A surface that mixes exposed nonpolar side chains with many carboxylates poses a double problem. A binder must cover the greasy groups, yet avoid shutting an acid away from water without a partner. The target here, a CPXCG motif-containing cysteine-rich protein from Gammaproteobacteria, presents such a surface on its strands and neighboring loops.

Target sequence: MTAQGLQESSVYCPYCGESISVLLNPEDVGLDYIEDCQVCCRPIEFRLREQAGGWLEAEVRSDVE

Starting binder, a 91-residue minibinder: SPDDEELDEMIEEMKREVGDNEALNEIFAEFKREVLRIKKMGLSRKENLREQRDLSRKYRAKLAELGFSDLEITYIVFKMRRVFIKYVRRQ

All structures and binding outcomes described here come from computation, not from experiment. The binder's third helix lies along target residues D32, Y33 and I34, while its fourth covers target L6, L23 and the loop around E27. Each new design alters the working design, the best so far, and replaces it only if predicted binding improves.

With L49H, predicted affinity falls sharply. Binder L49, in helix 3, rests against target D32, Y33 and I34, whereas the histidine design has no reliably placed complex. A flat, polar ring is probably a poor replacement for leucine on this partly nonpolar stretch of strand.

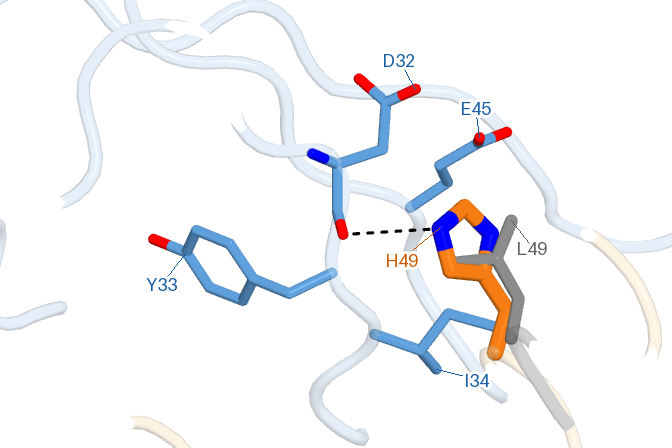
L49H beside target D32, Y33, I34 and E45, with the old side chain in gray, the new in orange and target residues in blue. Each close-up shows one of several predicted models, with close polar atoms joined by dashes; only those that persist from model to model count as bonds in the text.

R53I is computed to be highly unfavorable. One turn along the helix, R53 lies against target I34 and P43 and forms a salt bridge with D63. Isoleucine offers nonpolar surface without the reach or charge, which may be why no convincing binding mode emerges.

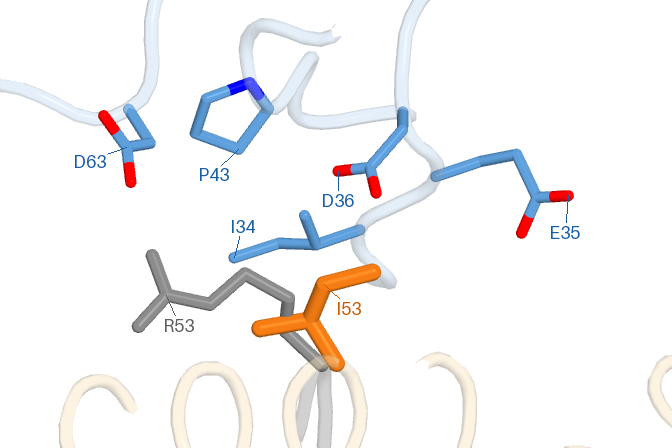
R53I with target I34, E35, D36, P43 and D63.

For E12A+E72N, predicted binding is stronger. Position 12, in helix 1, makes no lasting contact before or after, and position 72, in helix 4, goes from none to grazing target Q4. Removing negative charge plausibly helps against an acidic target, although neither substitution can be credited alone. Both enter the working design.

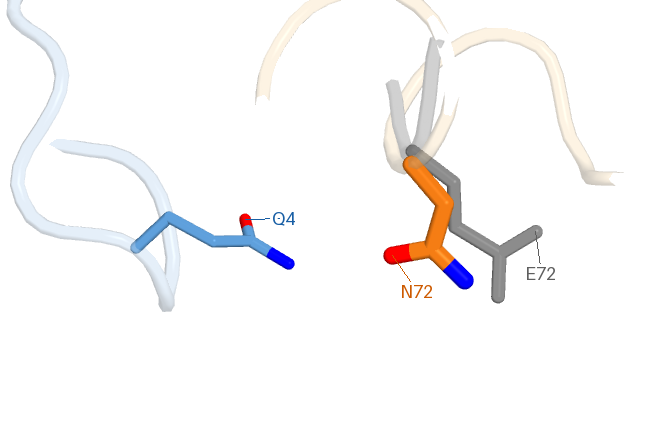
E72N with target Q4.

L49A is predicted to destabilize the complex severely. A methyl group cannot span target D32, Y33 and I34 as leucine does, and the binder's placement becomes uncertain. Since alanine is nonpolar and suits a helix, the likely deficit is lost packing.

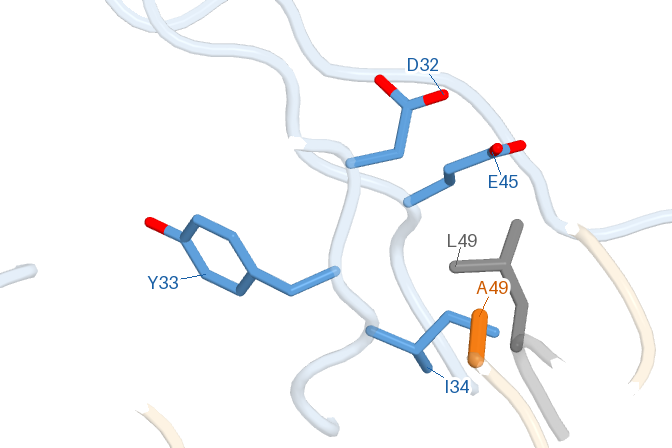
L49A with target D32, Y33, I34 and E45.

The modelled interaction gets much weaker with Q52N. In helix 3, Q52 leans on target Y33 and hydrogen bonds to the backbone of I34. Asparagine keeps the amide but is a methylene shorter, and it holds neither contact. Binder L49 and I85 also slip off target Y33, suggesting that the reach of glutamine helps seat its neighbors.

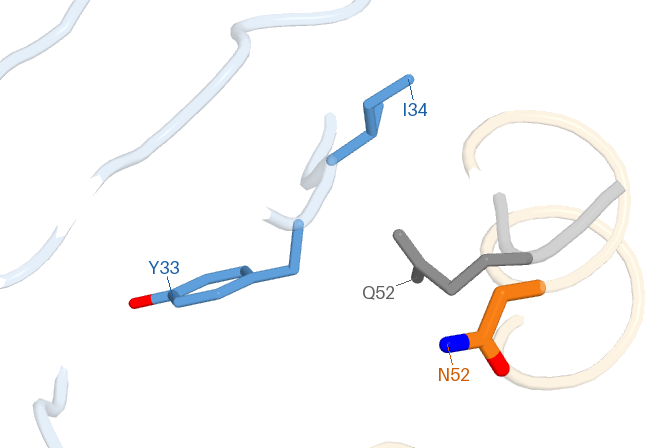
Q52N with target Y33 and I34.

L71M leaves predicted affinity about unchanged. The leucine touches target Q4, while the flexible methionine touches L23 instead. This looks like an even trade, and the working design keeps leucine.

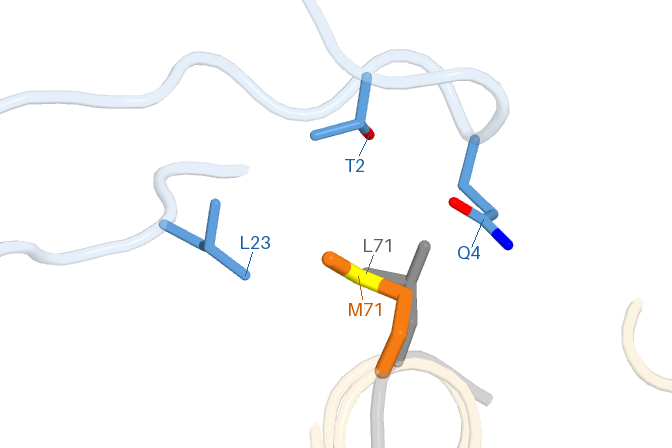
L71M with target T2, Q4 and L23.

With F78A+I85H, predicted binding is far weaker. In helix 4, F78 covers target L6, L23 and E35, but alanine only brushes N25 and D28. Position 85 moves from target Y33 to L31, and the salt bridges from binder R45 to target E45 and binder K46 to target D63 disappear. Reduced nonpolar coverage is a reasonable explanation, but the blame cannot be divided between the substitutions.

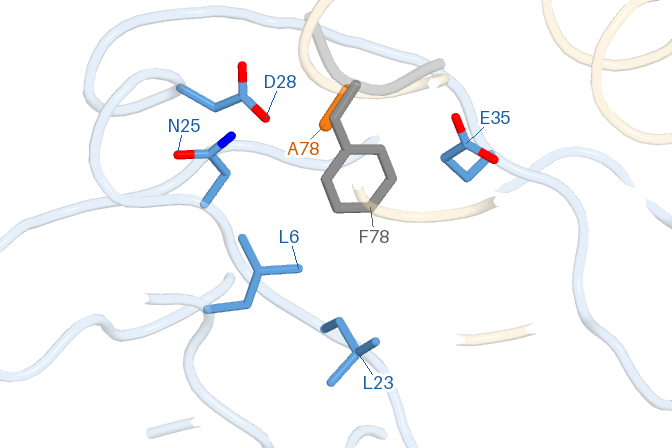
F78A with target L6, L23, N25, D28 and E35.

R53K causes a steep fall in predicted affinity. Lysine preserves the charge that pairs with target D63, yet the design cannot be positioned with confidence. Together with the isoleucine result, this suggests that the site needs arginine's length and broad guanidinium group, which let it lie over target I34 and P43 while reaching a carboxylate.

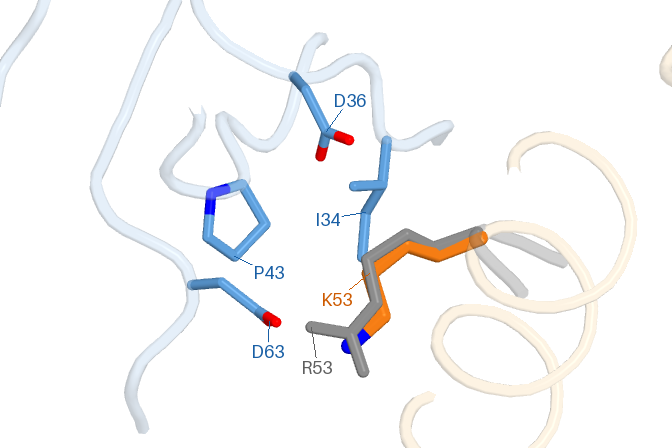
R53K with target I34, D36, P43 and D63.

K46M+L49V is computed to be strongly unfavorable. Methionine removes the charge with which K46 pairs with target E45 and D63, and valine shortens the side chain over target D32, Y33 and I34. No dependable complex results. This fits the earlier sensitivity of position 49, though either substitution could be responsible.

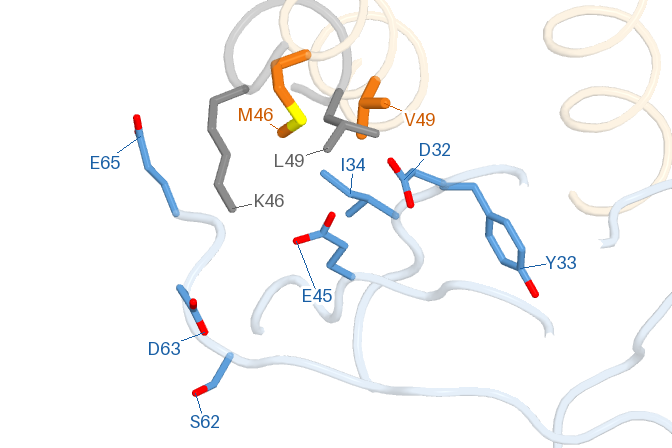
K46M+L49V with target D32, Y33, I34, E45, D63 and E65.

Predicted affinity rises with V35A. This helix 2 position has no persistent target contact as either residue. Elsewhere, binder R53 gains a salt bridge to target D36 and binder I85 gains contact with target L31, while binder R82 stops pressing against target E27. Alanine may favor the helix or adjust how the binder's helices pack, but the contacts do not establish a cause. The substitution is carried forward.

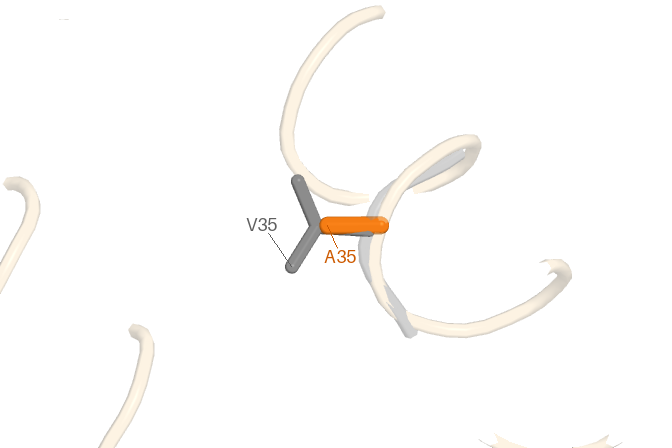
V35A, with no target residue near enough to be drawn.

Q52F+R82V makes the modelled interaction much weaker. Phenylalanine cannot reproduce the hydrogen bond from Q52 to the backbone of target I34, and it loses contact with Y33 too. In helix 4, R82 hydrogen bonds to the backbone of target E27 and touches L31, whereas valine merely rests against E27. Both backbone bonds go at once, so their separate costs are unknown.

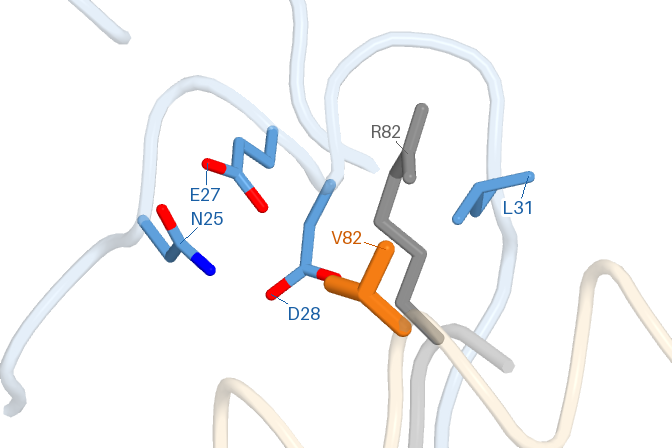
R82V with target N25, E27, D28 and L31.

For K79H+R82M, predicted binding is again far weaker. Binder K79 forms a salt bridge with target E27, whose backbone R82 holds. Methionine and a mostly neutral histidine would leave that acidic loop short of positive partners, and the model finds no trustworthy arrangement.

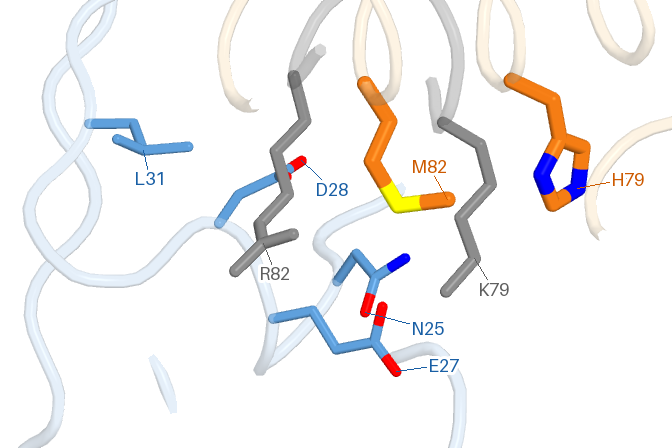
K79H+R82M with target N25, E27, D28 and L31.

K79H alone is also predicted to destabilize the complex greatly. The salt bridge to target E27 is lost, histidine finds no stable partner, and the binder shifts on the target. New pairings, such as binder R60 with target E35, evidently do not compensate. This substitution suffices for a large predicted loss, so the previous design says little about R82M.

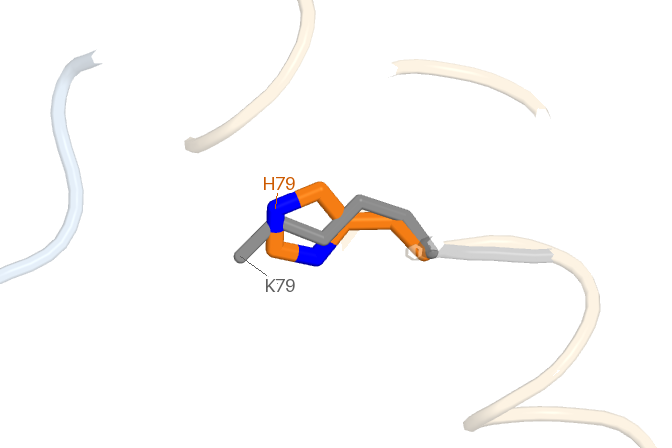
K79H, with the old binder overlaid on the new pose and no target residue close enough to be drawn.

R45K has little net effect on predicted binding. In helix 3, R45 bridges to target D32 and E45. Lysine keeps the pairing with D32, loses E45 and sits near the like charge of target R47, while binder R82 gains a salt bridge to target D28. Either basic residue appears to serve here, and arginine stays.

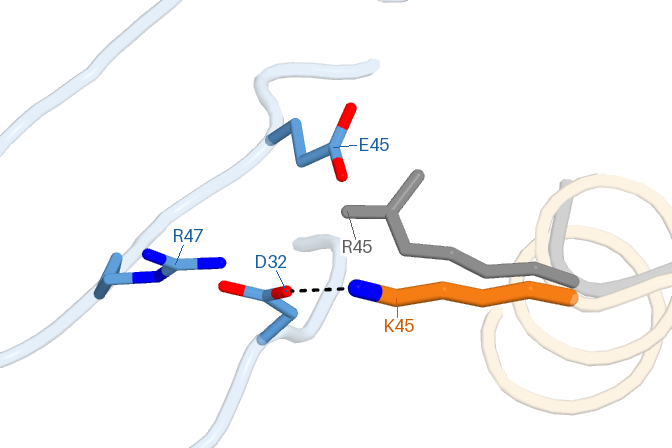
R45K with target D32, E45 and R47.

With L71F, predicted affinity falls, though less steeply than in the other losses. Leucine now touches target T2 and Q4, and phenylalanine retains only Q4. Binder R53 also loses its salt bridge to target D36. Given that methionine is tolerated, the rigid ring may simply fit this spot less well than an aliphatic chain.

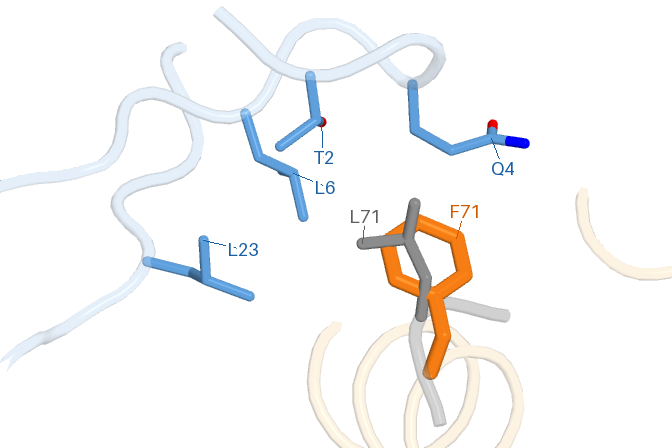
L71F with target T2, Q4, L6 and L23.

Q52H+N72S is computed to be very unfavorable. It replaces the glutamine bonded to the backbone of target I34 and the asparagine that now hydrogen bonds to target Q4, and no well-defined complex remains. Histidine may be unable to place a polar group where glutamine does, but a contribution from serine cannot be excluded.

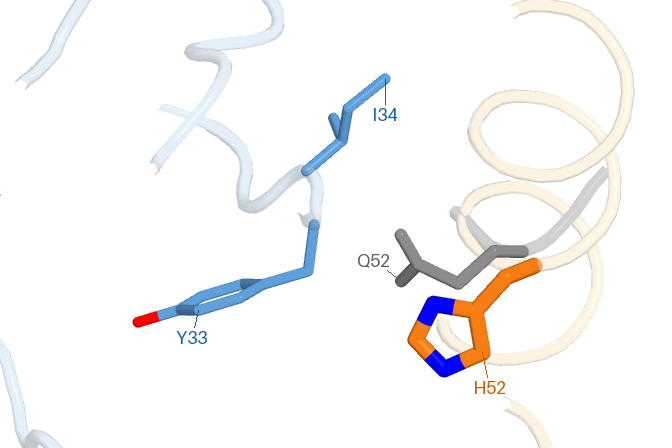
Q52H with target Y33 and I34.

The modelled interaction gets far weaker with L49S+R53K. Serine is small and polar where leucine covers target D32, Y33 and I34, and lysine replaces an arginine that touches target I34 and P43 and pairs with D36. The binding mode is again unresolved. R53K is already damaging alone, so the effect of serine is not isolated.

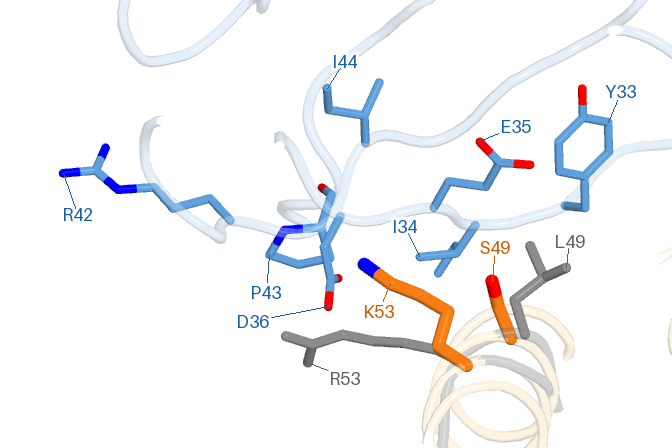
L49S+R53K laid onto the earlier design's pose, with target Y33, I34, D36 and P43.

F78I is predicted to stabilize the complex. Phenylalanine contacts target L6, L23 and E35, while isoleucine keeps L23 and adds N25. Binder Y75 takes over contact with target L6, and binder R82 gains a salt bridge to target D28, although binder R53 loses the one to target D36. A smaller side chain that is still substantially nonpolar may let helix 4 settle closer to the acidic loop. The working design takes this substitution.

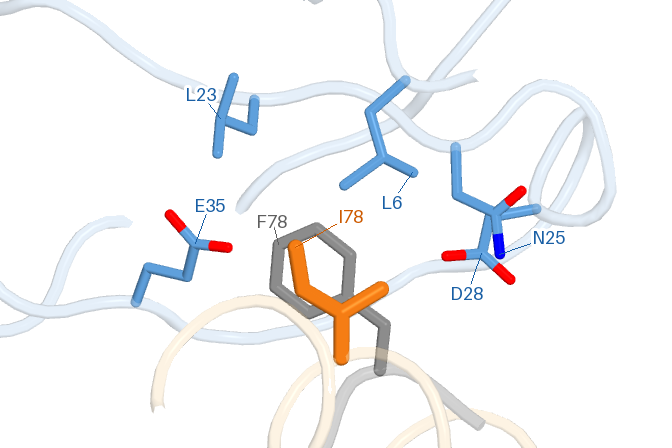
F78I with target L6, L23, N25, D28 and E35.

The best design is therefore E12A+V35A+E72N+F78I. Its predicted binding is far stronger than that of the starting binder, and its interface is modelled with confidence.

Final sequence: SPDDEELDEMIAEMKREVGDNEALNEIFAEFKREALRIKKMGLSRKENLREQRDLSRKYRAKLAELGFSDLNITYIVIKMRRVFIKYVRRQ

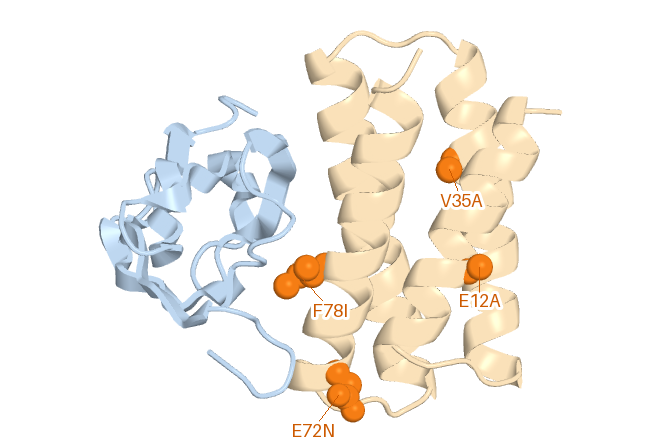
The final complex, with the target in pale blue, the binder in pale orange and side chains that differ from the start as orange spheres.

The predictions favor a binder that holds the target's D32 to I34 strand with closely matched side chains: leucine at 49 for packing, glutamine at 52 for the backbone hydrogen bond, and arginine at 53 for both packing and charge. Every substitution tried at these positions belongs to a design with much weaker predicted binding, even the conservative Q52N and R53K.

On helix 4, the predictions favor isoleucine over phenylalanine at 78, against target L23, and lysine at 79 to meet target E27. Binder R81, R82 and I85 complete the modelled contacts with the target's acidic loop, L31 and Y33, although none is tested alone. Position 45 accepts arginine or lysine, and position 71 accepts leucine or methionine more readily than phenylalanine. Predicted gains also come from outside the main contacts, through alanine at 35 and the joint removal of glutamates at 12 and 72. The changes to avoid are those that shorten or reshape the side chains gripping the strand, or take away the positive charge facing target E27.